# Tuning a nanobody against a DUF2218 protein

An arginine projects from a helix of the DUF2218 domain-containing protein of Chromohalobacter, and the starting nanobody surrounds it with acidic, polar and hydrophobic side chains. The rest of the site includes several histidines, small hydrophobic residues and a loop with exposed backbone. All structures and binding effects described here come from computation rather than measurement and may be mistaken.

Target sequence: MPVSHAVVPTTSGSRYINRLCKHWQHKLNVAHDEHQGRVEFDTGVCRLRAEPDALHLSLEAVDAEAREHLEHVVAVHLVRMASREDVDVAWRRDDA

Starting nanobody: EVQLVESGGGVVQPGGSLRLSCAASGFTVSSYYMEWVRQAPGKGPEWVSSIFPDLNDILYADSVKGRFTISRDNSKNTLYLQMNSLRPEDTALYYCARGAKGETRIRGNLPDYSSQGTLVTVSS

Modelled complex:
């Protein structure tokens, strides 16, 4: 399965996990606490992990098109929820 | 040719309502995330709302939550913003924007096309 990762520099990772997961929990299968989150989309799974100065993201998707789509969905939601901070989401793909 | 043409602006009293329309041509609105952005006189652009292709997933700026509703009509290829309970601070040039596709790096506001804007004035 195609996988992508991103490391987003921020000290607000736990807050973003909470906001993203609460946003999607009414539509999707979601689990989270203050340090980690998991969001199940139809075509993939996004995992979030907050560290003191970074938010780590991973996506595992059914195919490369789904991965590209979910990369965009997750990143744009994060950017818009981080309206007082310029977050920079750069995906790195793991397929060889 | 990609075009976004907005309409529906005007002058309303505080507490009033307006509905903005943004008609698209050259692309299918349901295939892109679409946004409303506003710019008050002397201020920078402020993001208002986004609607996404999947699940009709929707985001609002905190300043408009509960008062504004974004929607689209795919048969008319048109994006809407219903603005209720309008306040003087909502006075701005409102424009619609199409989000970029295919980027592996996302930062800030990166729409690839936007309309010219329609003025909304909220005053007594």
């Amino acid at each position: 399965m195609p996988v992508s990762h991103a490391v987003v520099p921020t000290t607000s990772g736990s807050r973003y996990i909470n906001r993203l997961c609460k946003h999607w929990q009414h539509k999707l299968n979601v689990a989270h606490d203050e340090h980690q989150g998991r969001v199940e989309f139809d075509t993939g799974v996004c995992r979030l992990r907050a560290e003191p100065d970074a938010l780590h993201l991973s996506l595992e998707a059914v195919d490369a098109e789904a991965r590209e789509h979910l990369e965009h969905v997750v990143a744009v939601h994060l950017v818009r929820m981080a309206s007082r901070e310029d977050v920079d989401v750069a995906w790195r793909r793991d397929d060889a | 040719e990609v075009q976004l043409v907005e309409s529906g602006g005007g002058v309303v009293q505080p507490g009033g309502s307006l509905r903005l329309s943004c008609a698209a041509s050259g692309f299918t609105v349901s295939s892109y995330y679409m946004e409303w952005v506003r710019q008050a006189p002397g201020k920078g652009p402020e993001w208002v709302s986004s609607i996404f292709p999947d699940l009709n997933d929707i985001l609002y700026a905190d300043s408009v939550k509960g008062r504004f509703t974004i929607s689209r009509d795919n048969s008319k290829n048109t994006l809407y913003l219903q603005m209720n309970s309008l306040r003087p601070e909502d006075t701005a040039l409102y424009y619609c924007a199409r989000g970029a596709k295919g980027e592996t790096r996302i930062r800030g506001n990166l729409p690839d096309y936007s309309s010219q804007g329609t003025l909304v004035t909220v005053s007594s």

That arginine is the target's Arg80. Each variant below is compared with the parent sequence, meaning the best design up to that point.

## The target's 86–91 loop and the helix at His72

The first variant is I58Y+R105G. Binder Ile58 only grazes target His23, while Arg105 forms a salt bridge with target Asp88 and rests against Ala90. The variant is predicted to bind more weakly and is set aside. Tyr58 gains nothing, and Gly105 merely brushes target Val89 and Ala90. Salt bridges from binder Asp57 and Asp62 to target Lys27 and Arg19 also vanish. Lost charge pairing is a plausible cause, though the two substitutions cannot be separated.

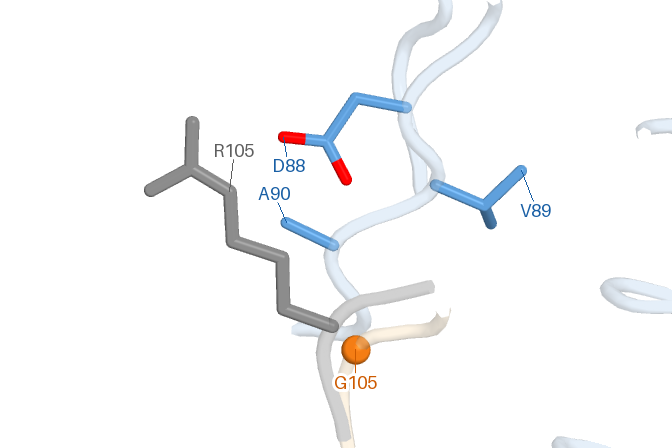
R105G beside target Asp88, Val89 and Ala90, with the old side chain in gray, the new residue in orange and the target's residues in blue. The close-ups each come from a single predicted structure, whose polar contacts are dashed; the text follows the consensus of the predictions, so the two can differ.

E103K reverses the charge of a binder glutamate that lightly touches target His72. Predicted binding is about the same, so the parent sequence stays. Lys103 has no lasting contact with the target, which may explain why either charge is tolerated.

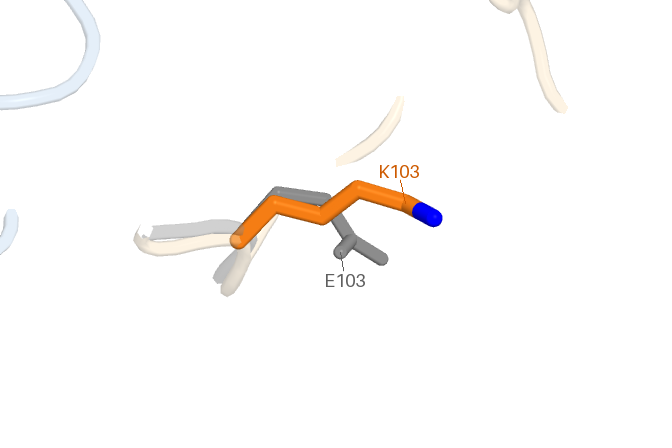
E103K, with no target residue near enough to be drawn.

## Hydrophobic contacts at Leu28 and Val76

In L55W+G102P, the original binder Leu55 lies against target Lys27 and Leu28, with a backbone hydrogen bond to Lys27, and Gly102 just reaches target Glu68. The pair is predicted to boost binding and is carried into the parent sequence. Trp55 keeps the hydrogen bond and covers target Leu28 and Phe41, while Pro102 settles against target Glu68 and His72. The larger indole probably buries more hydrophobic surface, and proline may stiffen its loop. Either or both could supply the gain.

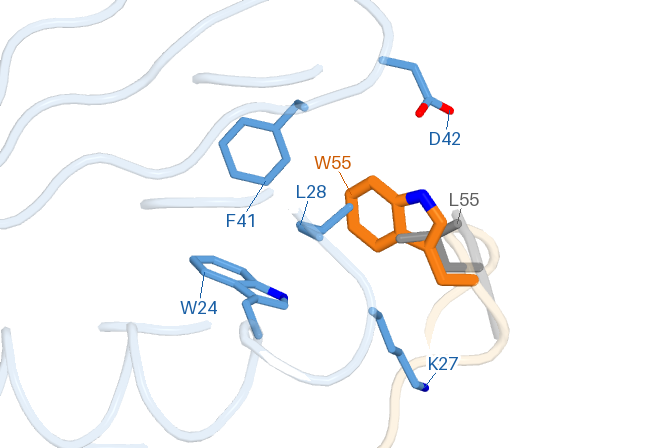
L55W among target Trp24, Lys27, Leu28, Phe41 and Asp42.

Y33S+N109D replaces a binder tyrosine that leans on target His72 and Val76, and an asparagine that now only skims target Arg80. This variant is predicted to bind more weakly and is dropped. Ser33 hydrogen-bonds to His72, and Asp109 makes faint contact with target Val79 and Arg80. A small hydroxyl group may not repay the loss of the ring's packing.

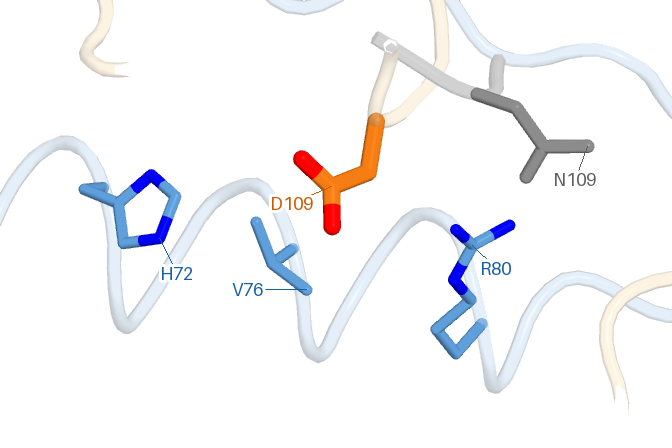
N109D near target His72, Val76 and Arg80, with the old binder laid onto the new pose.

F52T changes the binder phenylalanine that sits on target Val76 and His77. The substitution is predicted to diminish binding sharply, and Phe52 stays. Thr52 hardly reaches His77, and a new backbone hydrogen bond between binder Asn109 and target Arg80 does not compensate. The short, polar threonine probably leaves uncovered a surface that the ring buries.

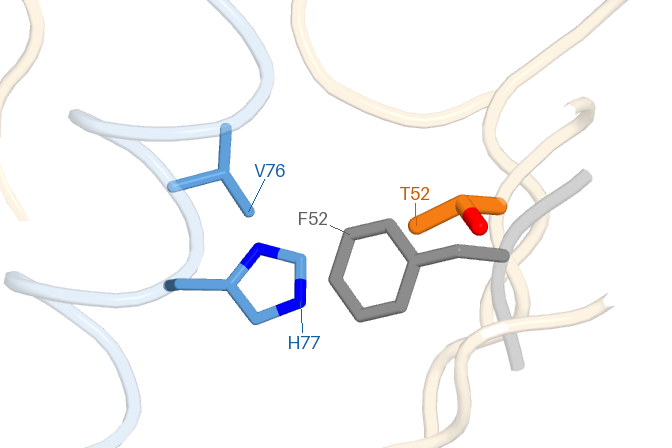
F52T next to target Val76 and His77.

## Around Arg80 and His77

E35Y exchanges the binder glutamate that forms a salt bridge with target Arg80. The variant is predicted to bind much more weakly and is not kept. Tyr35 has only marginal contact with the arginine, although binder Tyr33 gains a hydrogen bond to it. As a single substitution, this is informative: a partly enclosed arginine seems to need a countercharge, for which a neutral hydrogen bond is a poor replacement.

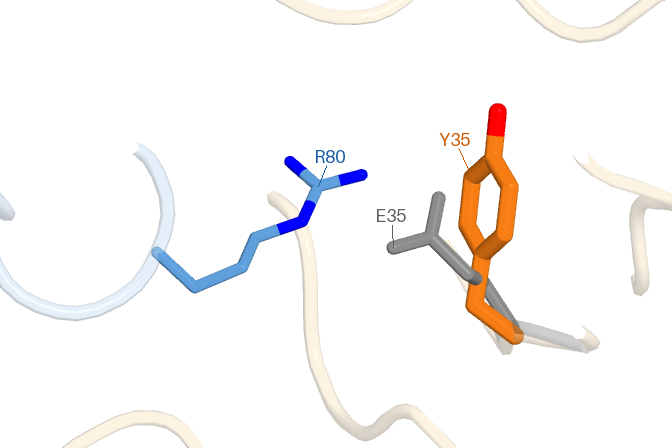
E35Y beside target Arg80.

Next comes L59R+G108P. Binder Leu59 nestles among target His23, His77 and Arg80, whereas Gly108 lies at the edge of target Val79 and Val87. Together they are predicted to diminish binding greatly, leaving the parent sequence unchanged. No reliable bound arrangement emerges, so new contacts cannot be read. Arg59 might be repelled by target Arg80, or proline might distort the binder's loop.

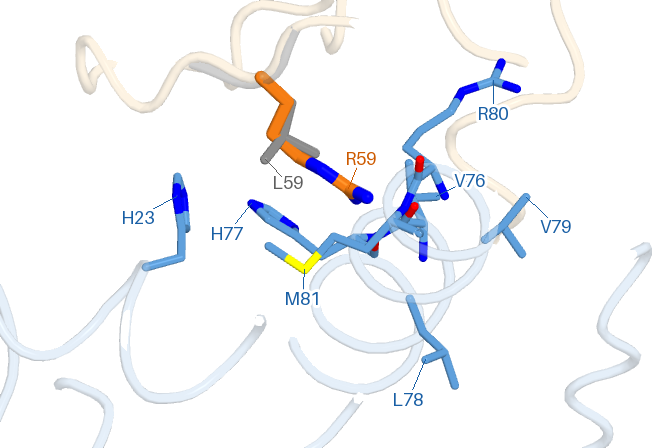
L59R laid onto the earlier design's pose, near target His23, His77, Arg80 and Met81.

E35D+L59T shortens both the binder's salt-bridge partner for target Arg80 and the leucine touching His23, His77 and Arg80. The result is predicted to bind far more weakly and is discarded. Asp35 still makes the salt bridge, and binder Ser50 adds a hydrogen bond to Arg80, but Thr59 scarcely meets the two histidines. Keeping the charge pair is apparently not enough. The cost may lie in lost leucine packing, the shorter reach of aspartate, or both.

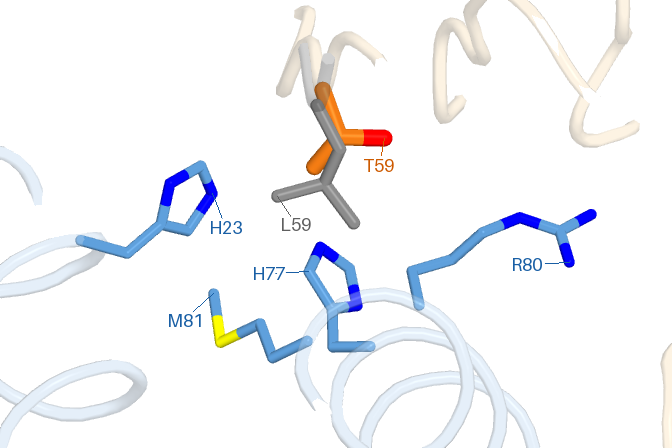
L59T among target His23, His77, Arg80 and Met81.

F52L+G108Q alters the binder's ring over target Val76 and His77, along with the glycine that grazes Val79 and Val87. These substitutions are predicted to diminish binding strongly, and neither is kept. Leu52 holds on to His77 but loses Val76, while Gln108 only brushes Val79. Together with F52T, this suggests that position 52 needs to span both target residues, although the glutamine may contribute to the loss.

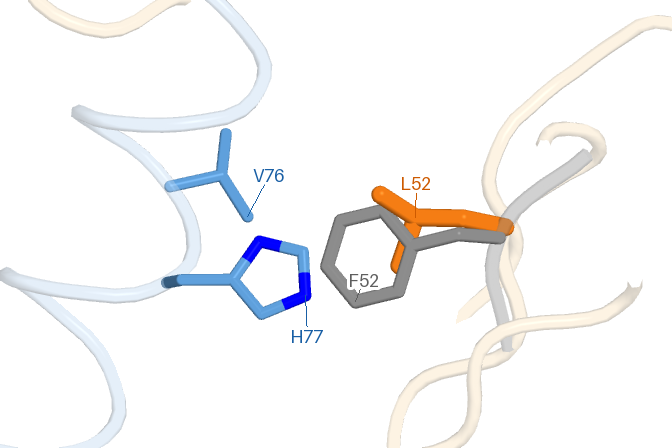
F52L next to target Val76 and His77.

## Along the helix from Glu68 to Arg80

D54S replaces a binder aspartate that lies against target His69 and hydrogen-bonds to it. The variant is predicted to bind more weakly, so Asp54 remains. Ser54 retains only slight contact with His69. A carboxylate reaches farther than a serine hydroxyl and accepts hydrogen bonds more strongly, which likely suits this histidine.

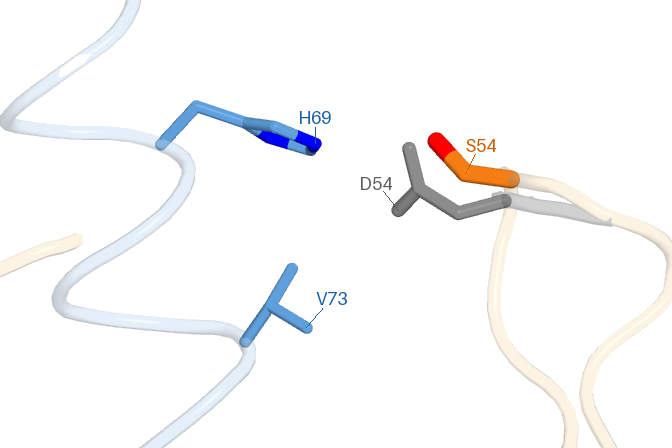
D54S near target His69 and Val73.

N109D now appears alone, at a binder position in loose contact with target Arg80. It is predicted to leave binding essentially unchanged and is not adopted. Asp109 is just as loosely engaged, so an acid merely near the arginine seems to add little. This also points to Y33S as the likely source of the loss in Y33S+N109D.

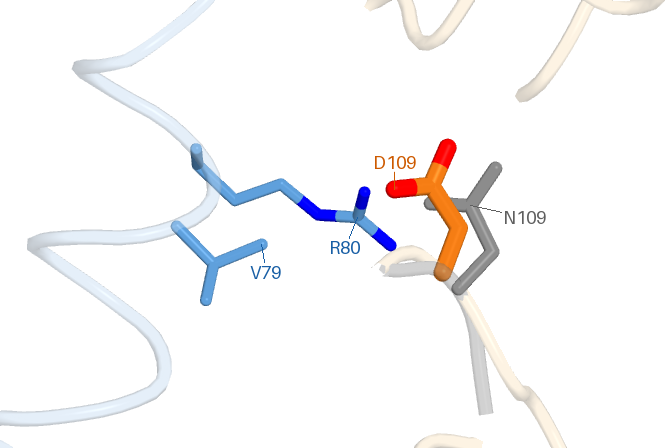
N109D beside target Val79 and Arg80.

In L59K+P102I, the binder trades the leucine against target His23, His77 and Arg80 and the proline against Glu68 and His72. This variant is predicted to bind much more weakly and is rejected. Its placement on the target is too uncertain to assign contacts. Both variants with a positive charge at position 59 fare badly, consistent with repulsion by Arg80, but each carries a second substitution.

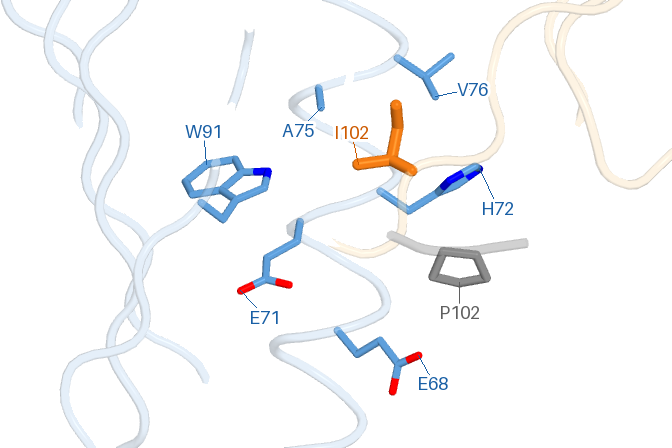
P102I with nearby target residues, including Glu68, Glu71 and His72.

Y33T+I106W changes the binder tyrosine on target His72 and Val76, plus an isoleucine that contacts Ala75 and shares a backbone hydrogen bond with target Val89. The variant is predicted to bind about as tightly as the parent sequence, which is retained. Thr33 hydrogen-bonds to His72. Trp106 spreads across His72, Ala75 and Val76 with its backbone bond intact, and binder Asn109 gains a backbone hydrogen bond to Arg80. The added ring may offset the removed one, since it covers the same target residues.

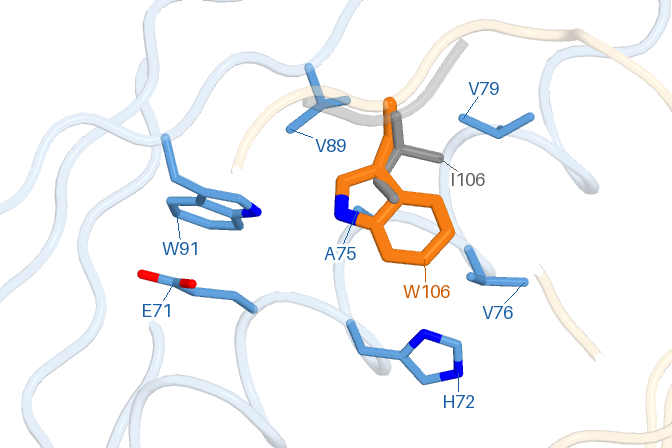
I106W with surrounding target residues, including His72, Ala75, Val76 and Val89.

Y33K+P102N replaces two binder residues that contact target His72, the tyrosine also meeting Val76 and the proline Glu68. The combination is predicted to diminish binding severely and goes no further. There is no dependable model of its interface. Lysine may be unwelcome between target His72 and Arg80, and removing proline may loosen the binder's loop.

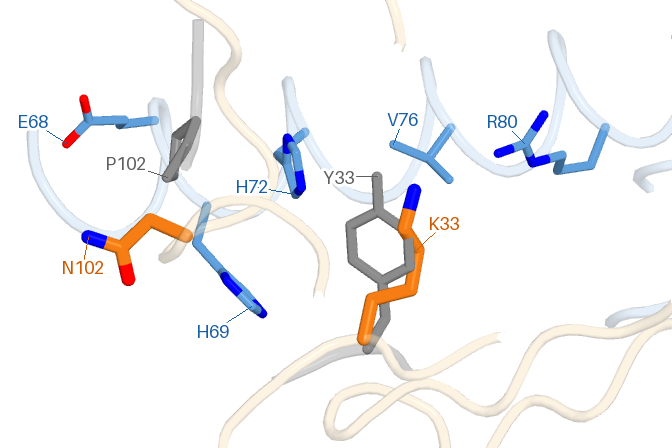
Y33K+P102N laid onto the earlier design's pose, near target Glu68, His69, His72, Val76 and Arg80.

E35I+N109D moves an acid from binder position 35, where it pairs with target Arg80, to position 109, which only grazes that arginine. The variant is predicted to bind far more weakly and is dropped. It cannot be placed on the target with confidence. Because N109D alone is neutral, E35I is the likely cause, presumably by depriving Arg80 of its countercharge.

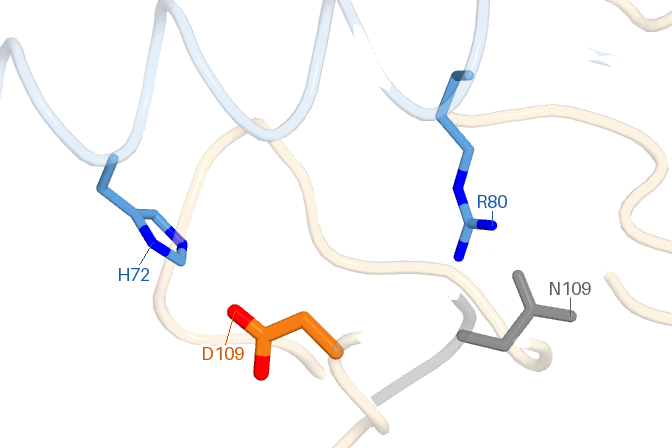
N109D near target His72 and Arg80, with the variant laid onto the earlier design's pose.

E35R+F52Y alters the binder glutamate paired with target Arg80 and the phenylalanine over Val76 and His77. This pair is predicted to diminish binding greatly, and the parent sequence stands. The bound geometry is again unresolved. Setting one arginine against another is a plausible explanation, so the variant says little about whether Tyr52 would be tolerated alone.

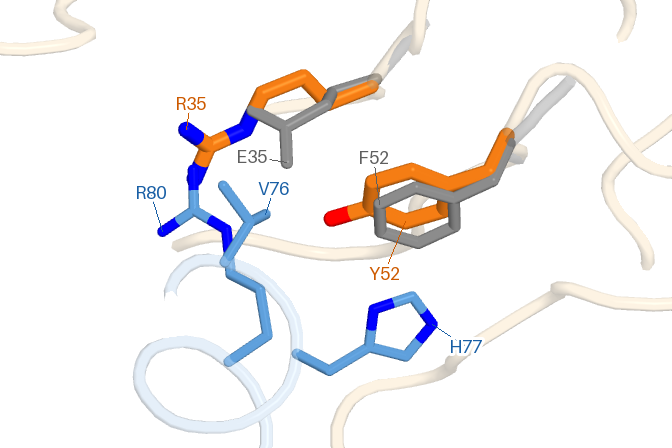
E35R+F52Y laid onto the earlier design's pose, beside target Val76, His77 and Arg80.

## His72, Ala75 and the neighboring loop

In Y33D+E103K, the outgoing binder tyrosine rests on target His72 and Val76, and the glutamate skims His72. The variant is predicted to bind more tightly and becomes the parent sequence. Asp33 hydrogen-bonds to His72, while Lys103 finds no steady partner. E103K was neutral in an earlier background, making Asp33 the likelier contributor. Serine and threonine also bond to His72, so that bond alone does not explain the gain. Negative charge near target His72 and Arg80 may be the difference, which would also fit the Y33K+P102N result.

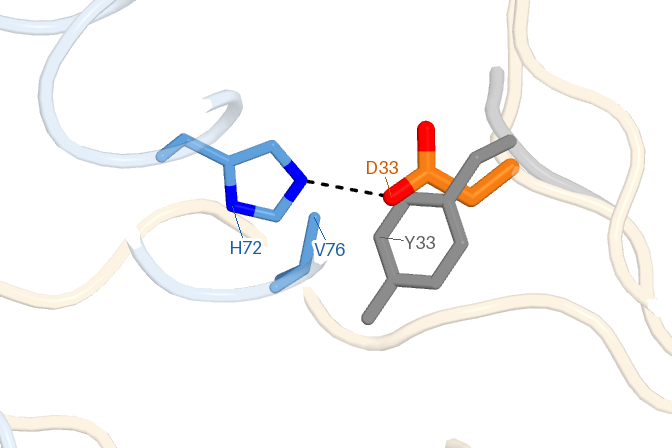
Y33D beside target His72 and Val76.

I106V trims one carbon from the binder residue that contacts target Ala75 and pairs with the backbone of Val89. It is predicted to boost binding and joins the parent sequence. Val106 keeps both interactions, so its own contacts do not explain the improvement. Nearby, binder Arg107 gains a salt bridge with target Asp86, and Asn109 closes onto target Val76. The smaller side chain may let the loop seat better.

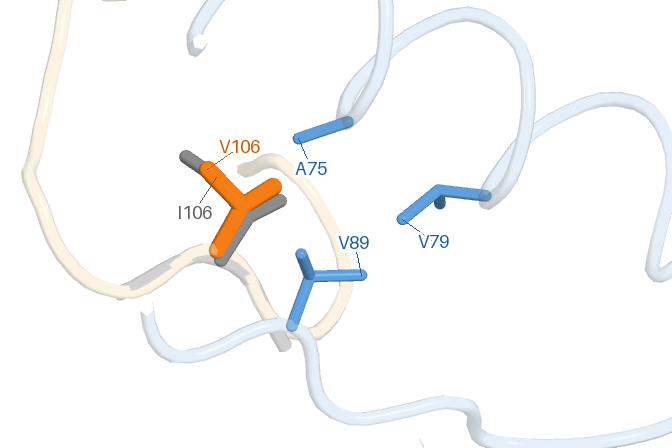
I106V near target Ala75, Val79 and Val89.

R105M+V106W replaces the binder arginine that pairs with target Asp88 and lies on Ala90, and the valine that engages Ala75 and Val89. This variant is predicted to bind more weakly and is not kept. Met105 only brushes Val89 and Ala90. Trp106 keeps the backbone bond, contacts target Glu71, His72, Ala75 and Trp91, and hydrogen-bonds to His72. Binder Lys101 also reaches His72, but Pro102 loses its hold on Glu68 and His72. The lost salt bridge and proline packing may outweigh the new contacts.

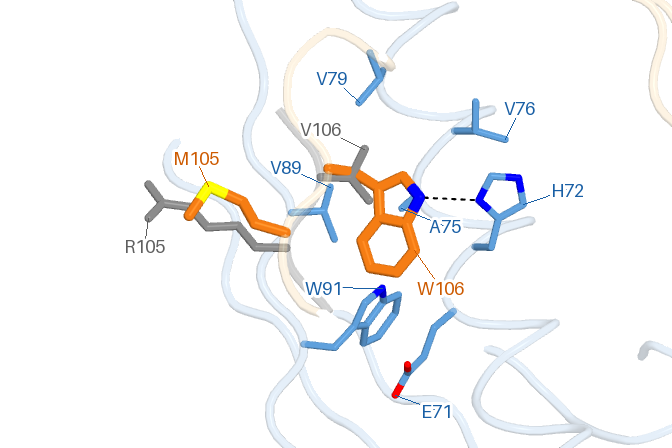
R105M+V106W with target residues including Glu71, His72, Ala75, Val89 and Trp91.

## The whole interface

The best design overall carries Y33D+L55W+G102P+E103K+I106V. It is predicted to bind much more tightly than the starting nanobody, and its interface is modelled with confidence.

Final sequence: EVQLVESGGGVVQPGGSLRLSCAASGFTVSSYDMEWVRQAPGKGPEWVSSIFPDWNDILYADSVKGRFTISRDNSKNTLYLQMNSLRPEDTALYYCARGAKPKTRVRGNLPDYSSQGTLVTVSS

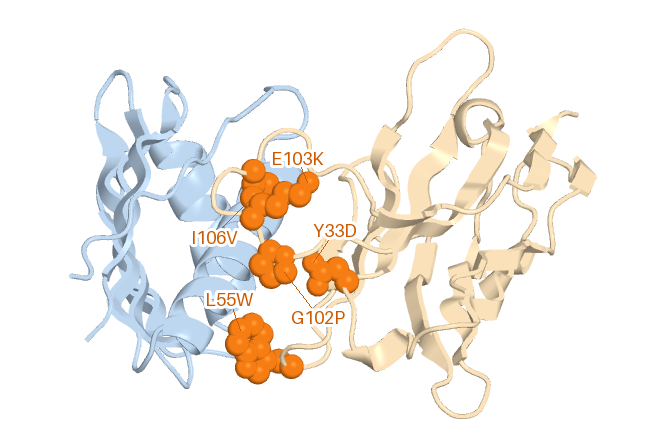
The final complex, with the target in pale blue, the binder in pale orange and the side chains that differ from the start as orange spheres.

The predictions favor a binder built around Glu35, paired with target Arg80, and Phe52, spanning target Val76 and His77. Binder Trp47 and Leu59 flank the arginine, though Trp47 is never varied and Leu59 changes only alongside other substitutions.

The target's histidines appear to suit acidic partners: binder Asp33 for His72, Asp54 for His69, and the unvaried Asp57 for His23 and His77. Binder Trp55, over target Leu28 and Phe41, and Pro102, against Glu68 and His72, are favored as a pair. Along the target's 86–91 loop, the preferred design makes backbone hydrogen bonds through Thr104 and a compact Val106, while its Arg105 and Arg107 meet the loop's aspartates.

The predictions argue against removing the acid at binder position 35 or shrinking Phe52 or Asp54. More tentatively, since the evidence comes from paired substitutions, they disfavor positive charge at positions 33, 35 and 59, a small polar residue at 59, and the loss of Arg105.